Researcher: The target is an amino acid-binding protein from unclassified Actinomycetota, possibly just one domain of it.

Target sequence: MATDLTIMIHDRPGAAADVADALGRSDVNIEGVCCTPSDGYGELHVVVADAARAREALHQAGIKVTDEREVLLLDVEDRPGVLADIARRVADAGVNLATLYLATSTRLVLGAEDLDGLRRAVS

Starting nanobody, numbered sequentially: QVQLVESGGGLAKPGGSLRLSCVATGTITDHNFKGWYRQAPGKDRELVAEITAGGIPLYADSVKGRFTISRDDAKNAVYLQMSDLKSEDTAVYYCNIVDFTPRGGRAEFYRYWGQGTRVTVSS

Structure prediction before any mutation:
Amino acid sequence: MATDLTIMIHDRPGAAADVADALGRSDVNIEGVCCTPSDGYGELHVVVADAARAREALHQAGIKVTDEREVLLLDVEDRPGVLADIARRVADAGVNLATLYLATSTRLVLGAEDLDGLRRAVS
Amino acid sequence: QVQLVESGGGLAKPGGSLRLSCVATGTITDHNFKGWYRQAPGKDRELVAEITAGGIPLYADSVKGRFTISRDDAKNAVYLQMSDLKSEDTAVYYCNIVDFTPRGGRAEFYRYWGQGTRVTVSS
Repeated sequence: MATDLTIMIHDRPGAAADVADALGRSDVNIEGVCCTPSDGYGELHVVVADAARAREALHQAGIKVTDEREVLLLDVEDRPGVLADIARRVADAGVNLATLYLATSTRLVLGAEDLDGLRRAVS
Repeated sequence: QVQLVESGGGLAKPGGSLRLSCVATGTITDHNFKGWYRQAPGKDRELVAEITAGGIPLYADSVKGRFTISRDDAKNAVYLQMSDLKSEDTAVYYCNIVDFTPRGGRAEFYRYWGQGTRVTVSS
């Protein structure tokens, strides 16, 4: 299990770099990341192993965390069809994915309101 | 309902200073950005400055080095200290708040506008 942190940033050059710098200076590894533009702002998601340490590092840099979610980091093969198979299993279990993106080291970030059902669907 | 009340506008001479204030009433989260936009006659509304929930400012190029944005979360307020005013700064200045609400793996946001306060810089 890992933690997905939601950070709202300006949609401007350097905003994501500032977040990454703050985490890196405190030796917090970013296990996965995605960013979605939203009406002039960036919704940045970063996956970390130690949420408390990440929050402290960000706070010291003046960066507030809007939300935190527990997520699965799932090791996957880097081959055609792997995501389709996993997404199908999750769907067949009746679990709605709240978040889905790639992490480092050929992993998926998976989040759902029904986290226990999600875990069962992919095991 | 969130309501924004601006004050501090008025007449200034070139090179002068004004301080705009905006106080929000109603319920907003701790995850909000506050800012100032302006609209000169015959022009589109433009961003002047915005400050993140954690206190990181963003300025339009035309005001960098002359204007300073700040926030006071205890008073639910945002301020714009305008210095070295120029005739080009003549506009109606609008307070803006973007409130980011956590919701199951993504943020929703709501945008609020004040009624505006007029700033006139005349030689």

Modeller: All structures and binding effects here are predictions, not measurements, and may be mistaken.

Researcher: What do A53D and T101I do to the nanobody? A53 in CDR2 rests against the target's K64, while T101 in CDR3 has no steady contact.

Modeller: The predicted effect is positive, and this variant becomes the reference. D53 stays against K64 and adds a backbone hydrogen bond to it, while I101 makes no lasting contact. An acidic residue may suit the lysine's neighborhood, but neither edit is isolated.

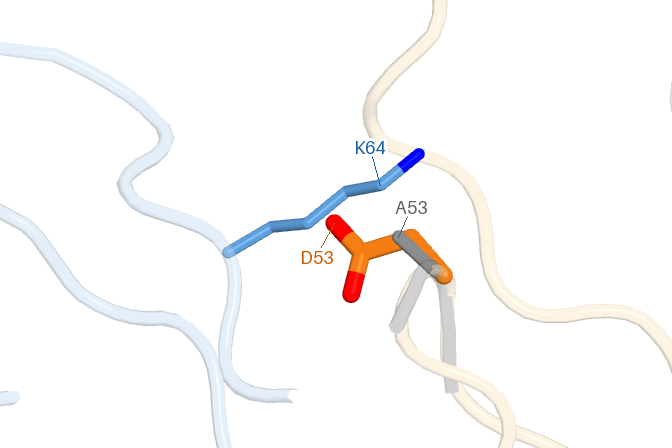
A53D beside the target's K64, with the old side chain gray, the new one orange and target residues blue. The close-ups each come from a single predicted structure, whose polar contacts are dashed; a bond that most other predictions lack is treated as absent in the text.

Researcher: How about F33R with R111Y? F33 in CDR1 lies against the target's M8, H10 and Y41, and R111 in CDR3 grazes its D39 and Y41.

Modeller: The pair is predicted to destabilize the complex greatly, so the reference stands. No reliable binding arrangement emerges. Plausibly, a charged arginine is a poor substitute for a phenyl ring among methionine and aromatic side chains, though R111Y may contribute.

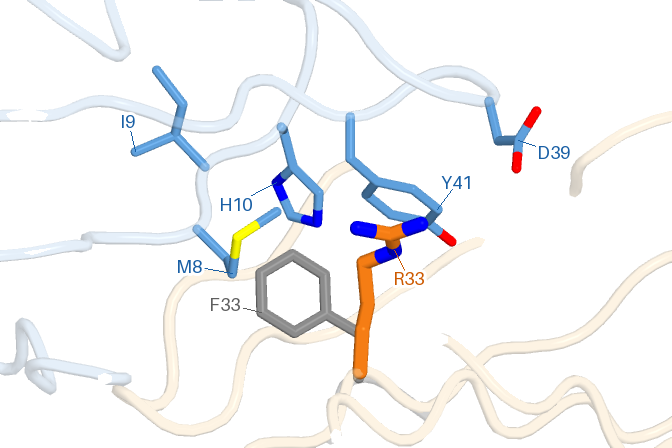
F33R laid onto the earlier design's pose, near the target's M8, H10 and Y41.

Researcher: Take T52V, D53Q and F100L. In CDR2, T52 touches the target's H10 and D53 holds its K64. F100 in CDR3 covers the target's M8 and Y41.

Modeller: This is expected to be a much weaker binder, and we keep the reference. Its placement on the target is uncertain. The edits remove a hydroxyl, a negative charge and an aromatic ring, and any of those losses could matter.

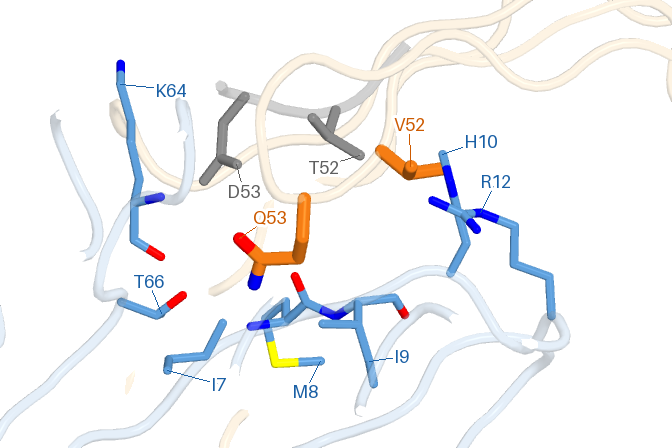
D53Q and T52V laid onto the earlier design's pose, near the target's H10 and K64.

Researcher: What about F109K alone? That CDR3 phenylalanine sits against the target's S38 and D39.

Modeller: It is predicted to stabilize the complex, making this the new reference. K109 hydrogen-bonds to S38 and still lies against D39, although the binder's D53 loses its backbone bond to the target's K64. Lysine probably suits this polar, acidic spot better than a phenyl ring does.

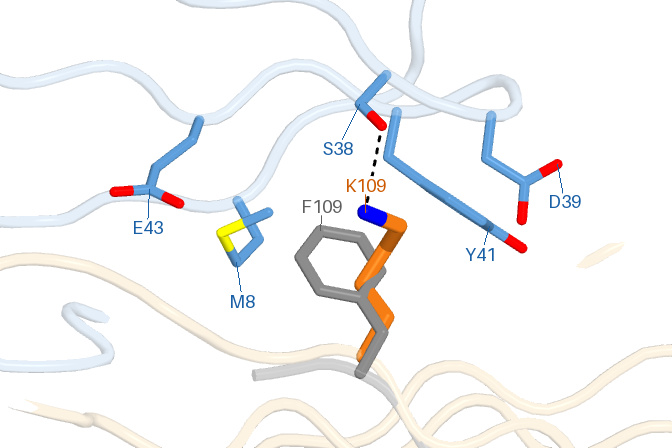
F109K with the target's S38, D39 and Y41.

Researcher: Consider F33V, F100V and G104D. Both phenylalanines contact the target's M8 and Y41, with F33 also reaching I9 and H10. G104 in CDR3 brushes the target's R69 and A98.

Modeller: The predicted effect is strongly negative, and the reference is unchanged. The nanobody has no convincing position on the target. Two small valines probably cannot fill the space the rings occupy, although the aspartate's share is unknown.

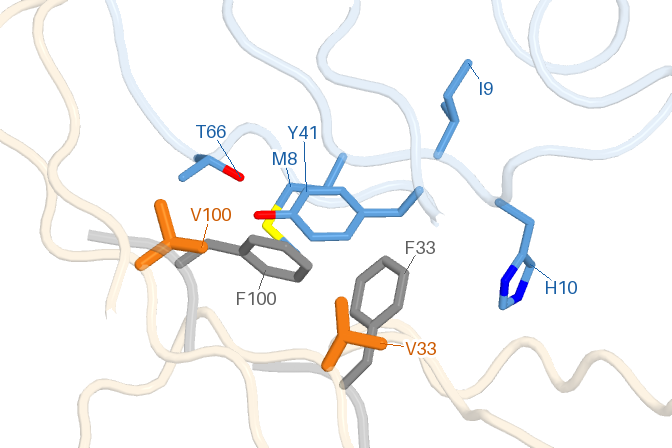
F33V and F100V near the target's M8, H10 and Y41.

Researcher: And T52S, G55Q and F100L? T52 meets the target's H10, G55 in CDR2 skims its G62, and F100 spans its M8 and Y41.

Modeller: A far weaker binder is expected, so none is kept. S52 hardly reaches H10, Q55 finds no steady partner, and L100 retains M8 but loses Y41. The smaller side chains at 52 and 100 seem to thin the packing around the target's aromatic residues.

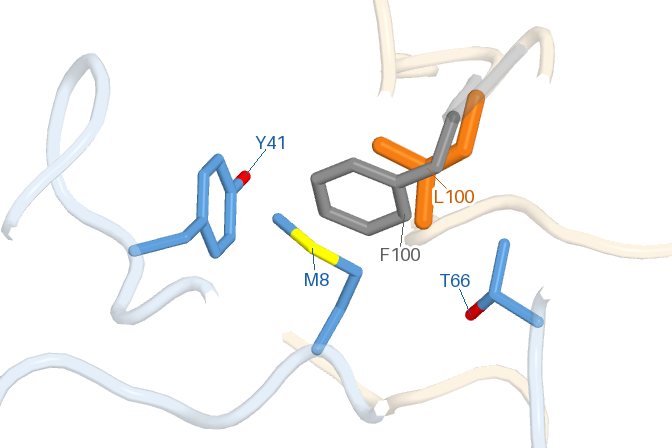
F100L with the target's M8, Y41 and T66.

Researcher: What happens with D53P and G54T in CDR2? D53 leans on the target's K64, and G54 only lightly touches its G62 and K64.

Modeller: They are predicted to destabilize the complex severely, leaving the reference in place. P53 keeps K64, and T54 contacts G62 and hydrogen-bonds to its backbone. The binder's D30 gains a salt bridge to K64, and its G104 a backbone bond to the target's R69, while F33 leaves the target's I9. These contacts don't explain the result. Adding proline and removing glycine may strain the loop.

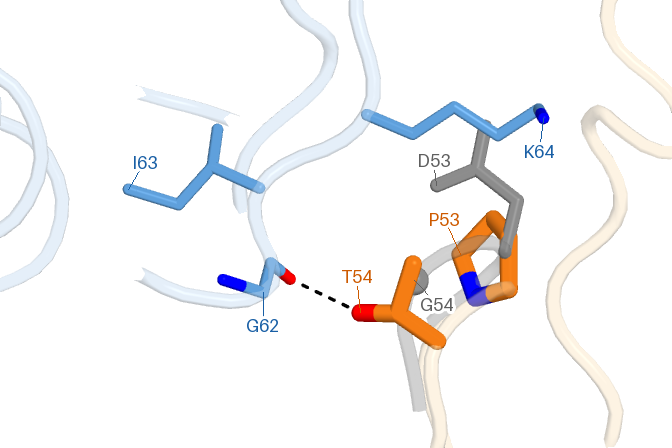
G54T and D53P beside the target's G62, I63 and K64.

Researcher: Suppose CDR2 takes E50Q, G54Q and L58F. E50 hydrogen-bonds to the target's H10 and Y41, G54 grazes its G62 and K64, and L58 lies on its H10 and R12.

Modeller: The predicted effect is negative and large, so we stay with the reference. No dependable pose results. Glutamine lacks the charge that makes glutamate a strong hydrogen-bond acceptor, and the other edits add bulk. Either could be responsible.

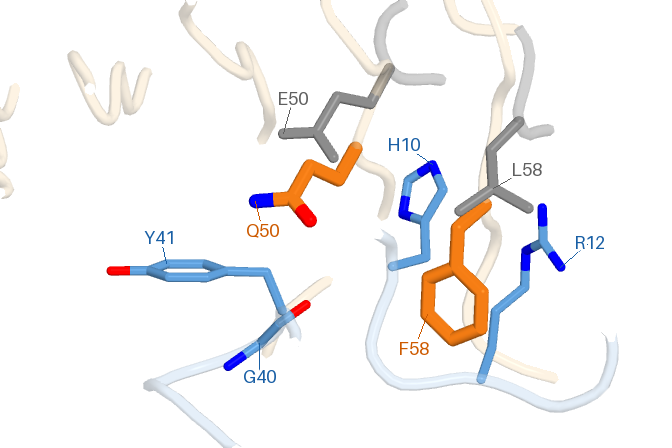
E50Q and L58F near the target's H10, R12 and Y41.

Researcher: How do F33G, T52E and L58I fare? All three original residues touch the target's H10. F33 also meets its M8, I9 and Y41, and L58 its R12.

Modeller: Together they are expected to give a much weaker binder, and the reference holds. The docking is unresolved. Glycine would leave a gap where the ring sits, and a new glutamate might repel the binder's own E50.

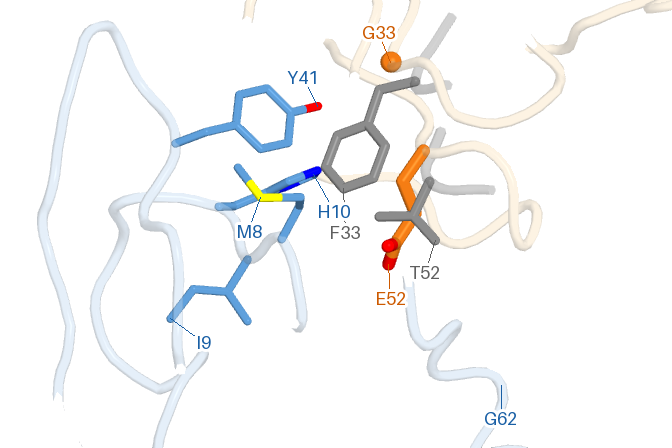
F33G and T52E near the target's M8, H10 and Y41.

Researcher: What of F33L, G105Y and R111V? F33 has those same partners. G105 in CDR3 skims the target's E43, H45, R69 and T99, and R111 brushes its D39 and Y41.

Modeller: This variant is predicted to destabilize the complex greatly and is set aside. Again, no trustworthy pose appears. Leucine stays hydrophobic but lacks a flat ring, and tyrosine may not fit where glycine lies close to the target. The causes can't be separated.

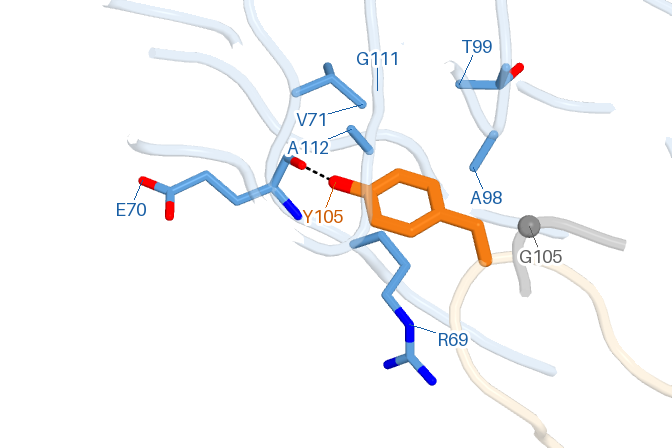
G105Y near the target's R69, A98 and T99.

Researcher: Now T29S, A107I and K109L. T29 in CDR1 has no steady contact. In CDR3, A107 makes a backbone hydrogen bond to the target's E43, and K109 engages its S38 and D39.

Modeller: This is expected to be a stronger binder and becomes the reference. I107 keeps the backbone bond and adds packing against the target's T6, M8, E43 and T66. L109 trades the lysine's contacts for the target's Y41, while the binder's R111 gains a salt bridge and a hydrogen bond to the backbone of D39. S29 has no lasting partner, and F33 slips off the target's I9. Fuller hydrophobic coverage of the strands, with arginine taking over the acidic site, may explain the gain, but no single edit can be credited.

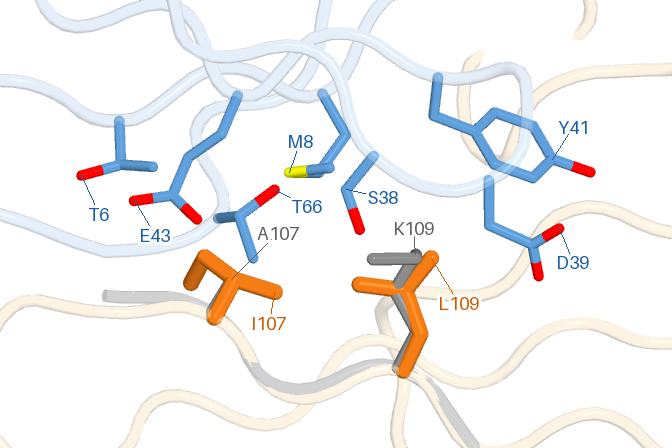
A107I and K109L with the target's T6, M8, D39, Y41, E43 and T66.

Researcher: What follows from L58I and I107V? L58 touches the target's H10 and R12, and I107 covers its T6, M8, E43 and T66.

Modeller: The predicted effect is about neutral, so the reference remains. I58 keeps both partners. V107 holds M8 and E43, backbone bond included, but gives up T6 and T66. Both sites seem to tolerate a similar branched hydrophobic residue, which makes L58I an unlikely culprit in the earlier F33G variant.

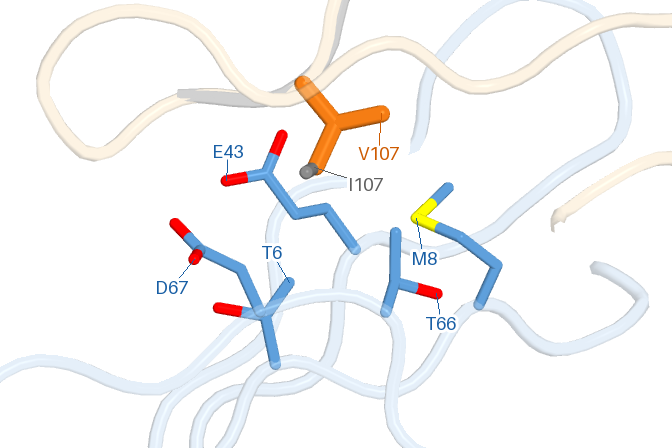
I107V with the target's T6, M8, E43 and T66.

Researcher: Consider G54I, G104D and G105R. These glycines make only glancing contacts with the target: G54 with G62 and K64, G104 with R69 and A98, and G105 with E43, H45, R69 and T99.

Modeller: The predicted effect is strongly negative, and the edits are dropped. I54 rests on the target's G62, I63 and K64, R105 meets its A98, and D104 makes a backbone bond to its R69. The binder's D30 and R103 also gain backbone bonds, to K64 and R69 respectively. However, D104 sits close to the target's like-charged E113. That repulsion, or the loss of glycine's backbone freedom, may outweigh the added contacts.

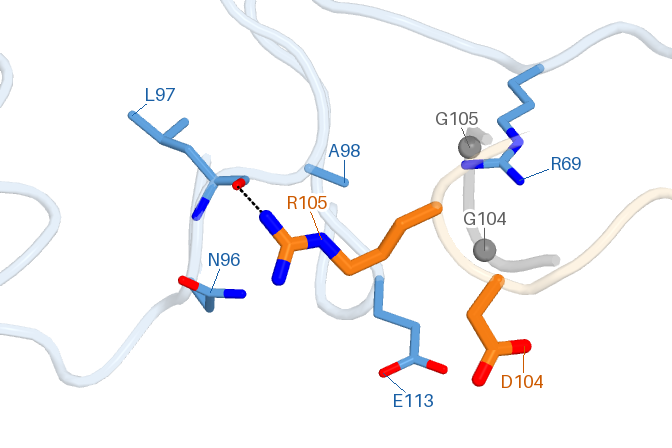
G105R and G104D near the target's R69, A98 and E113.

Researcher: And D53S with L58R? D53 lies against the target's K64, and L58 against its H10 and R12.

Modeller: A weaker binder is expected, so the reference stays. S53 scarcely reaches K64, R58 keeps H10 but loses R12, and the binder's I107 comes off the target's T66. Both edits make CDR2 more positive opposite a lysine and an arginine, which is probably unfavorable.

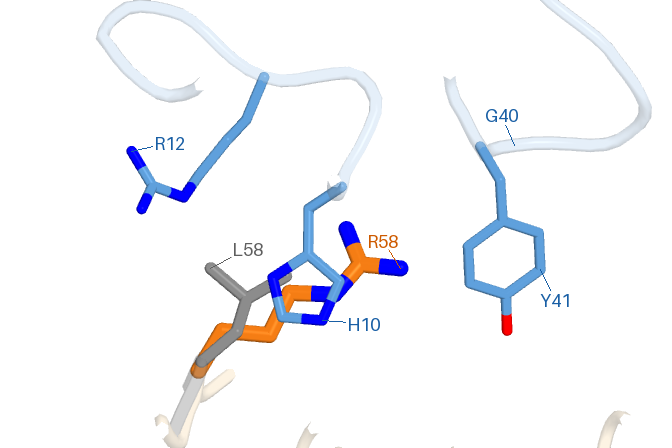
L58R near the target's H10 and R12.

Researcher: How about I107S and R111Y? I107 packs against the target's T6, M8, E43 and T66, and R111 is salt-bridged and hydrogen-bonded to its D39.

Modeller: They are predicted to destabilize the complex and are not carried forward. S107 retains only the backbone bond to E43. Y111 hydrogen-bonds to D39 and touches the target's Y41, but cannot form the salt bridge. The binder's F33 and P102 pick up the target's I9 and T66, respectively, which apparently does not offset the lost packing and charge pair.

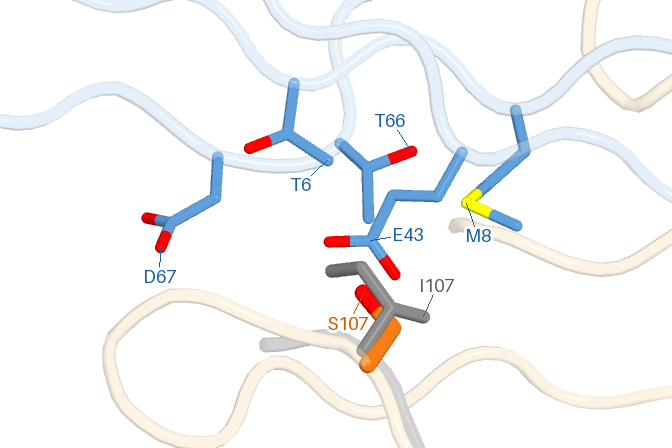
I107S with the target's T6, M8, E43 and T66.

Researcher: What does I107V do by itself, given those same isoleucine contacts?

Modeller: It is predicted to leave the complex about as stable, and the reference is retained. V107 again keeps the target's M8 and E43, including the backbone bond, without T6 or T66. The isoleucine's extra reach therefore seems dispensable.

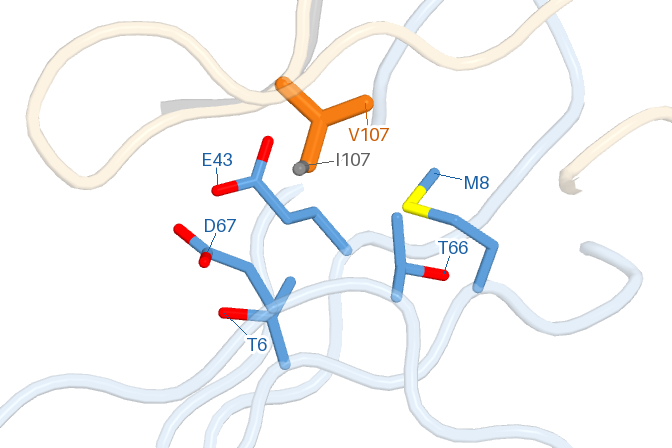
I107V beside the target's T6, M8, E43 and T66.

Researcher: Which design is best overall?

Modeller: The one carrying T29S, A53D, T101I, A107I and F109L, the last by way of lysine. It is expected to be a much stronger binder than the start, and its interface is predicted with confidence.

Final sequence: QVQLVESGGGLAKPGGSLRLSCVATGTISDHNFKGWYRQAPGKDRELVAEITDGGIPLYADSVKGRFTISRDDAKNAVYLQMSDLKSEDTAVYYCNIVDFIPRGGRIELYRYWGQGTRVTVSS

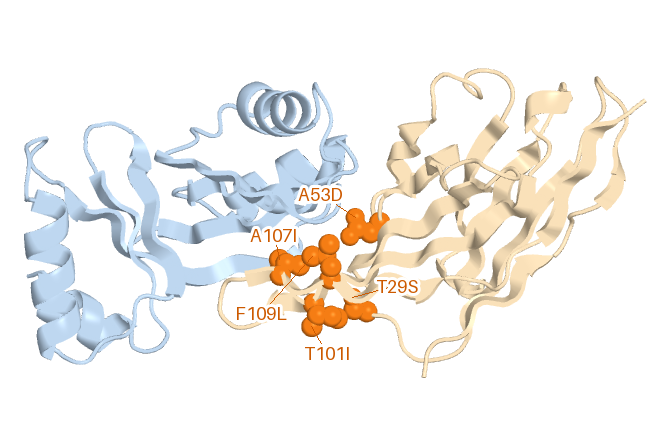
The final complex, with the target pale blue, the binder pale orange and side chains that differ from the start as orange spheres.

Researcher: What does this target want from a binder?

Modeller: The predictions favor hydrophobic coverage of the target's M8, H10 and Y41. The binder supplies this with aromatic rings at 33 and 100, supported by V98, leucine at 109, leucine or isoleucine at 58, and isoleucine or valine at 107. Around that core, they favor the binder's E50 hydrogen-bonding to H10 and Y41, aspartate at 53 beside the target's K64, and a positive residue near its D39, here R111.

They disfavor variants that replace either ring, make CDR2 more positive, put an acid near the target's E113, or give up the binder's glycines at 54, 55, 104 and 105. Those warnings all come from combined edits, so they apply less certainly to any single position.